# A minibinder for an Arthrobacter DUF2293 protein

The target is a DUF2293 domain-containing protein from Arthrobacter, and the sequence used may be just one domain of it. Its binding site spans helices and loops, mixing acidic side chains with nonpolar and aromatic ones.

Target sequence: MDARTQDYRRLRRAVTECVNAHDLLGVLDDAPPDEYDPEIEDFTRLIAKGQPMTPEVVAGVCHKWFGDSKKPTPRITALANDLRRVQLEWNG

Starting binder, 93 residues: SDEEDLKKMKKLILKHQEFLKKNPNPPEKILEVIKSRHVNMLKWLVEHRPDLIFEEDPNIEEKIEKLKKLKDPKEIIKSVKSLAPIMLKVIDQ

Modelled complex:
Amino acid sequence: MDARTQDYRRLRRAVTECVNAHDLLGVLDDAPPDEYDPEIEDFTRLIAKGQPMTPEVVAGVCHKWFGDSKKPTPRITALANDLRRVQLEWNG
Amino acid sequence: SDEEDLKKMKKLILKHQEFLKKNPNPPEKILEVIKSRHVNMLKWLVEHRPDLIFEEDPNIEEKIEKLKKLKDPKEIIKSVKSLAPIMLKVIDQ
Repeated sequence: MDARTQDYRRLRRAVTECVNAHDLLGVLDDAPPDEYDPEIEDFTRLIAKGQPMTPEVVAGVCHKWFGDSKKPTPRITALANDLRRVQLEWNG
Repeated sequence: SDEEDLKKMKKLILKHQEFLKKNPNPPEKILEVIKSRHVNMLKWLVEHRPDLIFEEDPNIEEKIEKLKKLKDPKEIIKSVKSLAPIMLKVIDQ
């Protein structure tokens, strides 16, 4: 396994931890543990291609998969801040 | 890409079919999530695969709006269970 594939897997794990810890829909106690995989895969891909993880970008992914408003909420902003931290650590 | 989104949708639909089989009376919060996800996936299919989804069910837009408005858990489950095979057939083409 090459270094780029290992780095991508580390990124995806870090994104998974962020998304599941925030549990925006409040469902992980009752839902399958991979309920957020569609969002996690989108966020991971966006981070890897250098898209800054702003609250607006994160809200767009949530709108696509949940039908939420495209307008960031405080909870979406908190998730975006954590994803931006992961992104900066990934690039750094 | 559309193809990567279709793969994610297929996995999500199959996962929810299995979840509903194991949980015939799911908590209201997770059922609302399942409803919202199916409404959004159906809207995506209408937008990105209109020829396939309308051929499969000419009344699909009416069914999307009905599902969106449903509040009774048993009716939500019935609607999701009836729509999922239609979605999977379109996705597999």

On the target, the site runs from a loop containing Leu25, Val27 and Pro32, through an acidic stretch from Asp34 to Asp42, to Arg45. It also includes a patch around Trp65 and Phe66. The binder meets it mainly with its first two helices.

All structures and binding outcomes here are computed, and none has been measured. Each step is compared with the baseline, meaning the best design so far.

Step 1. The predicted binding outlook for N40D is strongly negative. In the baseline, Asn40 on the binder's second helix hydrogen-bonds to the backbone of target His63 and Phe66. With aspartate, the binder cannot be placed reliably. Aspartate lacks the amide's hydrogen-bond donor, and its charge may be unwelcome beside backbone carbonyls.

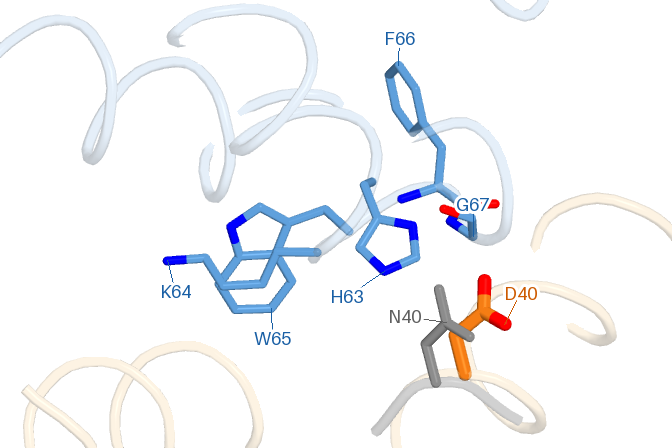
N40D, with the old side chain in gray, the new one in orange and target residues His63 to Gly67 in blue. Here and below, any dashes link polar atoms that lie close in one sampled model; the description keeps to bonds found in a majority of the models.

Step 2. Incorporating K29L is expected to reduce affinity sharply. Binder Lys29, also on the second helix, lies against Gly26 and Val27 of the target loop. The leucine variant yields no trustworthy complex, so one can only infer that this spot prefers a flexible chain with a charged tip to a branched hydrocarbon.

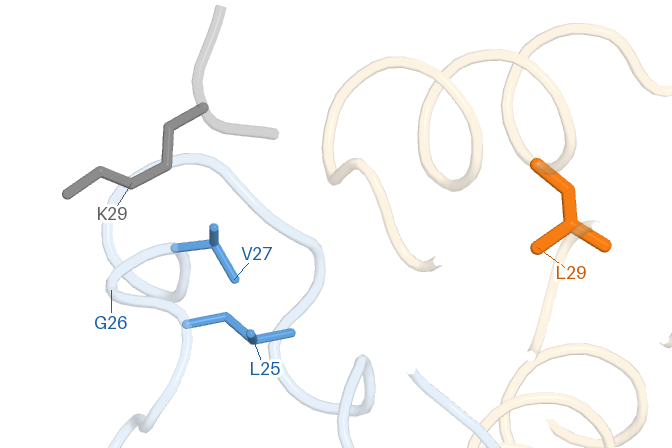
K29L, overlaid on the baseline pose, beside target Leu25, Gly26 and Val27.

Step 3. Introduced into the binder, K8T improves the predicted affinity. Lys8, on the first helix, forms a salt bridge with target Asp42 and touches Glu41 and Trp65. Threonine gives up the bridge, keeps Trp65, adds Pro38 and hydrogen-bonds to Glu41. Nearby, packing against target Phe66 passes from binder Arg37 to Asn40. A compact side chain probably fits better between the proline and tryptophan rings. K8T joins the baseline.

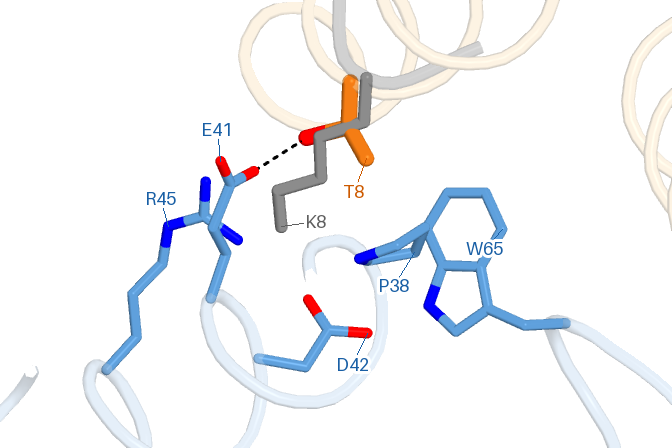
K8T among target Pro38, Glu41, Asp42 and Trp65.

Step 4. Introducing M9F+N40S greatly lowers the computed affinity. Binder Phe9 rests on target Trp65, as methionine does. Ser40 keeps a backbone hydrogen bond to target Gly67, but loses asparagine's bond to His63 and its packing against Trp65 and Phe66. Binder Lys29 also leaves the target loop. Serine may be too small here, although the two mutations' effects cannot be separated.

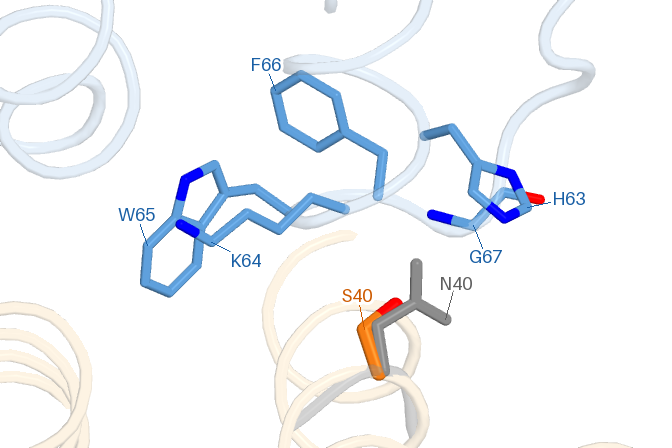
N40S beside target residues His63 to Gly67.

Step 5. In the modelled complex, K15M is an affinity-enhancing change. Lys15, on the binder's first helix, pairs with target Asp34. Methionine loses that salt bridge but lies across Pro32, Asp34 and Glu35, while binder Ile30 loses touch with target Asp30. Exposed salt bridges often contribute little, so broader packing plausibly outweighs this one. The baseline now carries K8T+K15M.

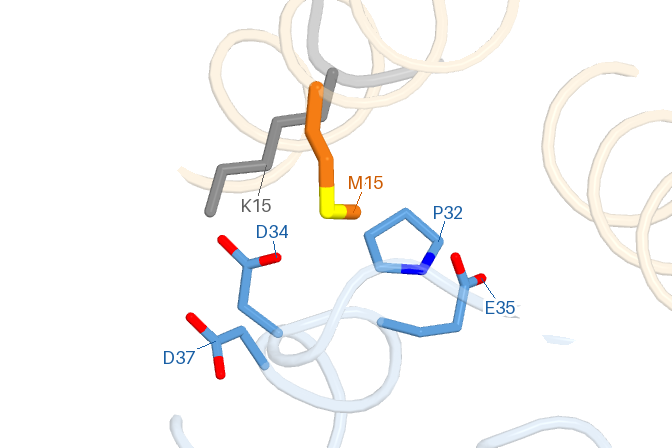
K15M with target Pro32, Asp34, Glu35 and Asp37.

Step 6. In brief, the prediction for K29I is much worse. The baseline's Lys29 contacts target Gly26 and Val27, whereas the isoleucine variant has no dependable placement. This echoes leucine and suggests that extra hydrophobicity does not replace what lysine offers this loop.

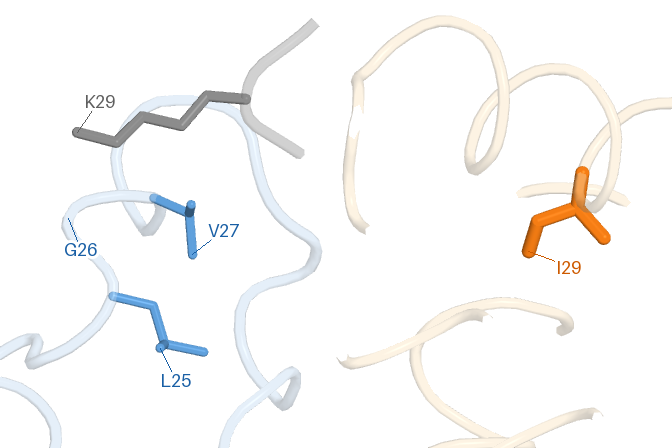
K29I, superimposed on the baseline pose, near target Leu25, Gly26 and Val27.

Step 7. For R37I, the computed outlook is strongly negative. Arg37, on the binder's second helix, forms salt bridges with target Glu35 and Glu39 and hydrogen-bonds to the backbone of Glu35 and Trp65. Isoleucine merely touches Phe66. New contacts from binder Leu12, His16 and Lys29 do not compensate, probably because the glutamates have lost their positive partner.

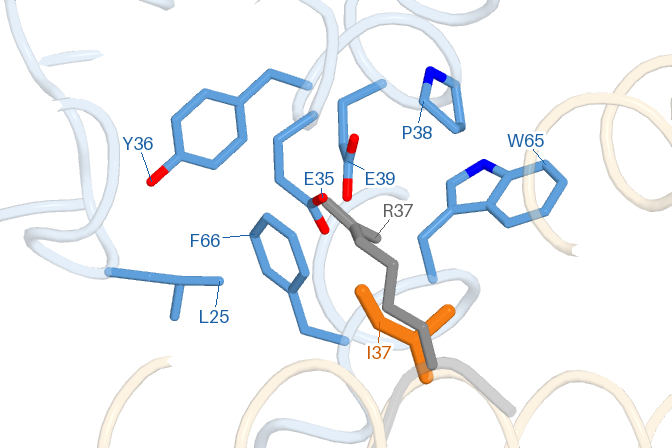
R37I among target Glu35, Glu39, Trp65 and Phe66.

Step 8. Incorporating L12Y is predicted to reduce affinity greatly. Leu12, on the binder's first helix, sits against target Pro38. Tyrosine keeps that contact and adds packing and hydrogen bonds with Glu35. Binder Met15 loses Glu35, and Ile30 regains target Asp30. These contacts do not explain so large a loss, though crowding by the bigger ring is possible.

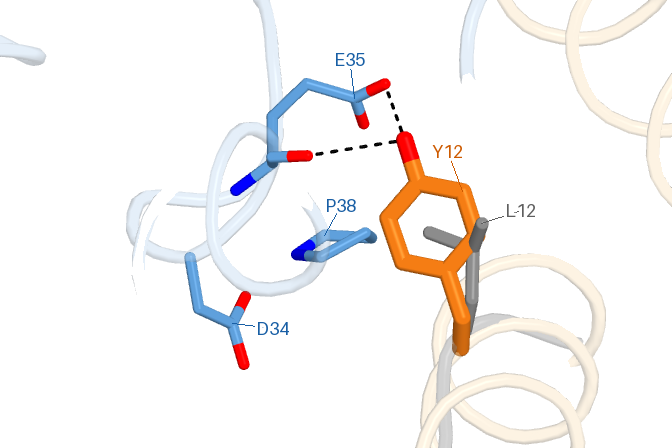
L12Y beside target Asp34, Glu35 and Pro38.

Step 9. With K29I+R37Y in the binder, the modelled affinity is compromised. Ile29 keeps target Val27 but loses Gly26. Tyr37 hydrogen-bonds to target Glu39 and the Glu35 backbone and lies against Trp65 and Phe66, but forms no salt bridges. The pair fares less badly than K29I alone, a reminder that effects need not add up.

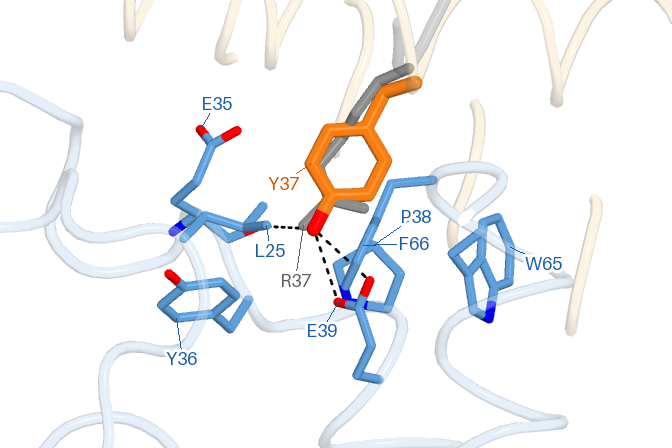
R37Y with target Glu35, Glu39, Trp65 and Phe66.

Step 10. Introducing E4Q keeps the predicted affinity about the same. Glu4, early in the binder's first helix, forms a salt bridge with target Arg45. Glutamine stays in contact without the charge, suggesting that the bridge is worth little. The baseline retains Glu4.

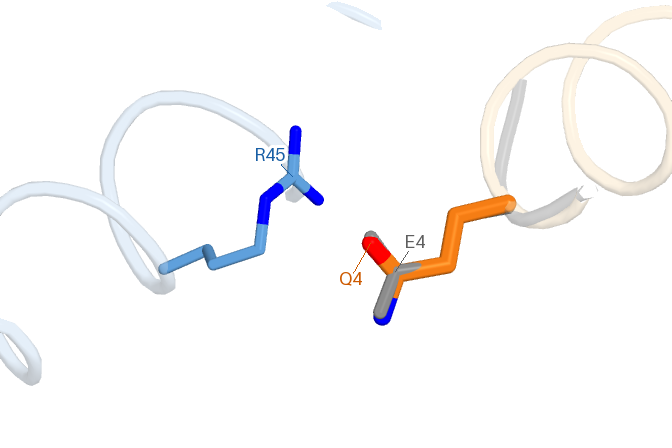
E4Q next to target Arg45.

Step 11. In the computed complex, T8I+I30V is roughly affinity-neutral. Binder Ile8 keeps target Pro38 and Trp65, replacing the hydrogen bond to Glu41 with simple contact. Val30 keeps target Ala31 and trades Val27 for Asp30, while binder Val33 picks up Val27 and Glu35. Threonine's hydrogen bond looks dispensable, unless the mutations offset each other. Neither is carried forward.

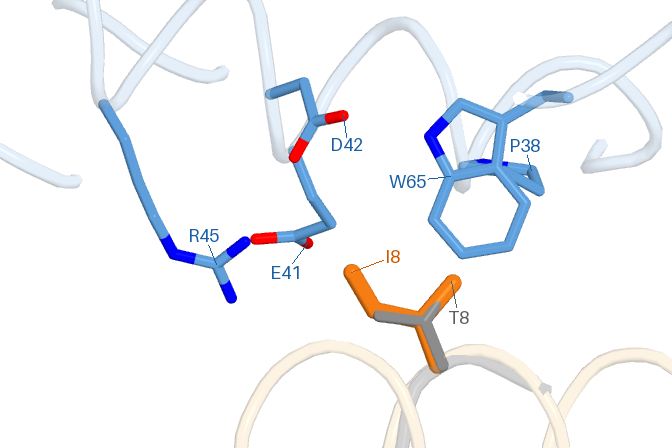
T8I among target Pro38, Glu41 and Trp65.

Step 12. In a word, the prediction for S36K is neutral. Ser36, on the binder's second helix, only grazes target Phe66. Lysine makes fuller contact with the ring, to no clear benefit, so the baseline stands.

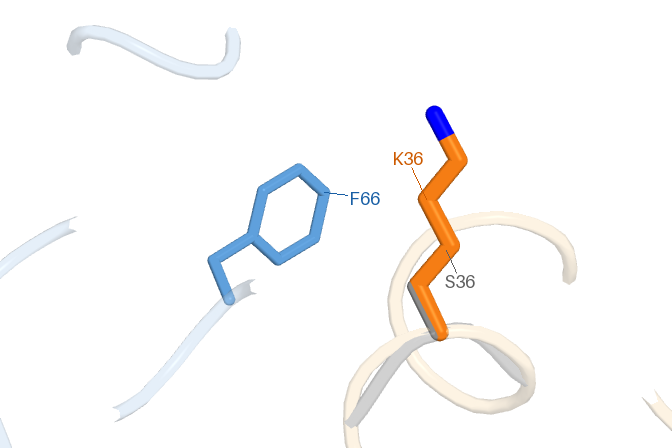
S36K beside target Phe66.

Step 13. The modelled outlook for R37G is strongly negative. Glycine removes the side chain that ties the binder to target Glu35, Glu39 and Trp65, and no reliable complex emerges. The lost charge is a likely cause, and glycine may also loosen the helix.

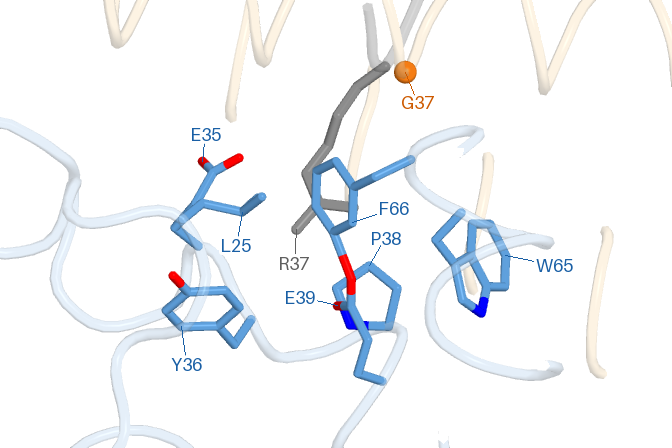
R37G near target Glu35, Glu39, Trp65 and Phe66.

Step 14. Incorporating E4M+M9F is expected to reduce affinity. Binder Met4 touches target Arg45 without a salt bridge, and Phe9 replaces methionine against target Trp65. Since E4Q loses the same bridge harmlessly, suspicion falls on the rigid phenylalanine, but M9F is not tested alone.

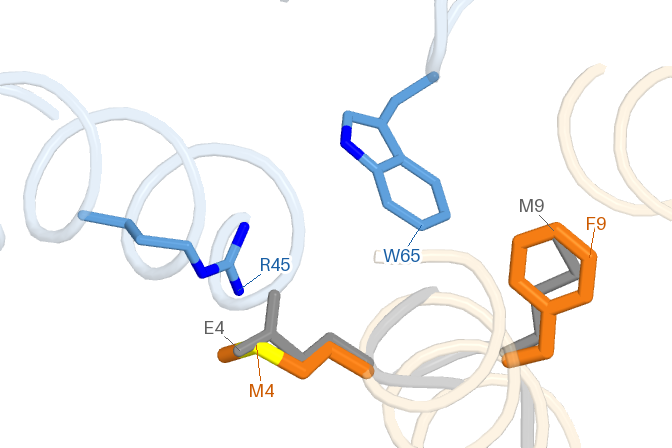
E4M+M9F with target Arg45 and Trp65.

Step 15. Introduced into the binder, E4H leaves the predicted affinity essentially conserved. Histidine stays against target Arg45 and gives up glutamate's salt bridge, again suggesting that this position needs no negative charge. The baseline is unchanged.

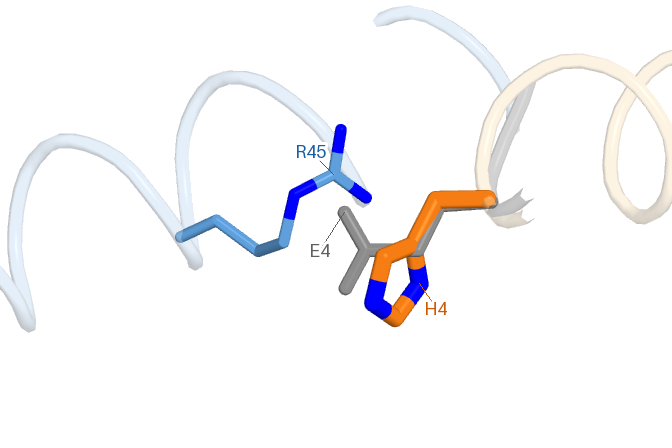
E4H beside target Arg45.

Step 16. Introducing R37H steeply lowers the computed affinity. Histidine contacts target Trp65 and Phe66 but makes none of arginine's salt bridges or backbone hydrogen bonds. Binder Ile30 gains target Asp30. Being shorter and mostly uncharged at neutral pH, histidine is probably a poor partner for target Glu35 and Glu39.

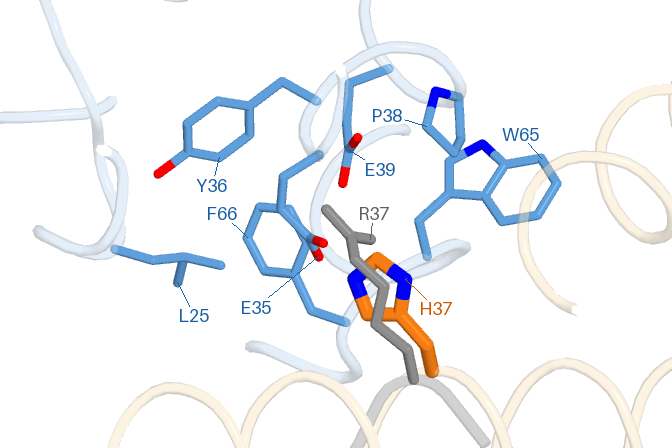
R37H among target Glu35, Glu39, Trp65 and Phe66.

Step 17. In the modelled complex, R37K+N40M is an affinity-enhancing change. Lys37 preserves the salt bridges to target Glu35 and Glu39 and the bond to the Glu35 backbone, losing the Trp65 bond but touching Phe66. Met40 gives up asparagine's backbone hydrogen bonds, made in this baseline to target His63 and Lys64, and extends its packing from Trp65 and Phe66 to His63 and Gly67. Packing against target Glu35 shifts from binder Met15 to His16. Retained charge plus wider packing may explain the gain, though neither mutation can be credited alone. Both enter the baseline.

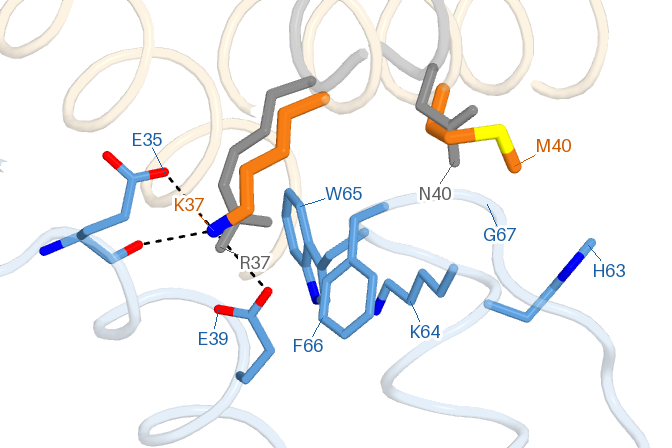
R37K+N40M with target Glu35, Glu39 and His63 to Gly67.

The best design overall carries K8T+K15M+R37K+N40M. It is predicted to bind far better than the starting binder, and its interface is modelled with confidence.

Final sequence: SDEEDLKTMKKLILMHQEFLKKNPNPPEKILEVIKSKHVMMLKWLVEHRPDLIFEEDPNIEEKIEKLKKLKDPKEIIKSVKSLAPIMLKVIDQ

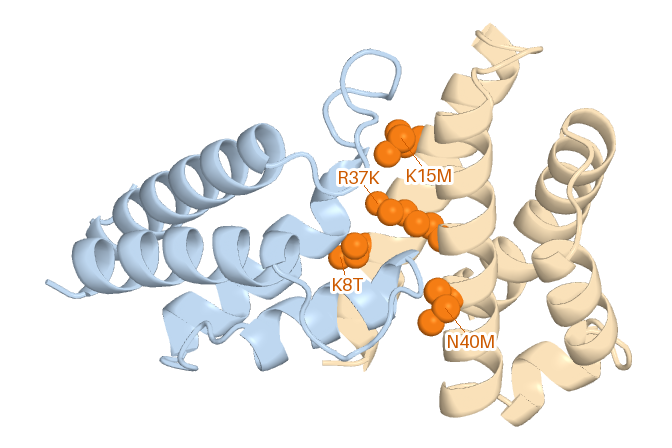
The final complex, with the target in pale blue, the binder in pale orange and the side chains changed from the start as orange spheres.

## What the target wants from a binder

The predictions most clearly favor a long, positively charged side chain at binder position 37, facing target Glu35 and Glu39. Arginine serves, as does lysine alongside Met40, whereas isoleucine, glycine and histidine are very costly. They also favor lysine at binder position 29, which in the final model lies along the target loop and hydrogen-bonds to the Gly26 backbone. Leucine and isoleucine are best avoided there.

Elsewhere, the predictions favor well-fitted, uncharged side chains on the binder: threonine at 8 against target Pro38 and Trp65, leucine at 12 against Pro38, and methionine at 15 across Pro32 and Asp34. Together with Lys37, they favor methionine at 40 over the target's aromatic patch. Aspartate at 40 and tyrosine at 12 are strongly disfavored, while Phe9 and Ser40 are suspect only from paired mutations. Binder positions 4 and 36 tolerate the single changes tried. An added contact is therefore no guarantee of better predicted binding, and salt bridges differ in worth: those from binder positions 4, 8 and 15 appear expendable, while those from 37 appear central.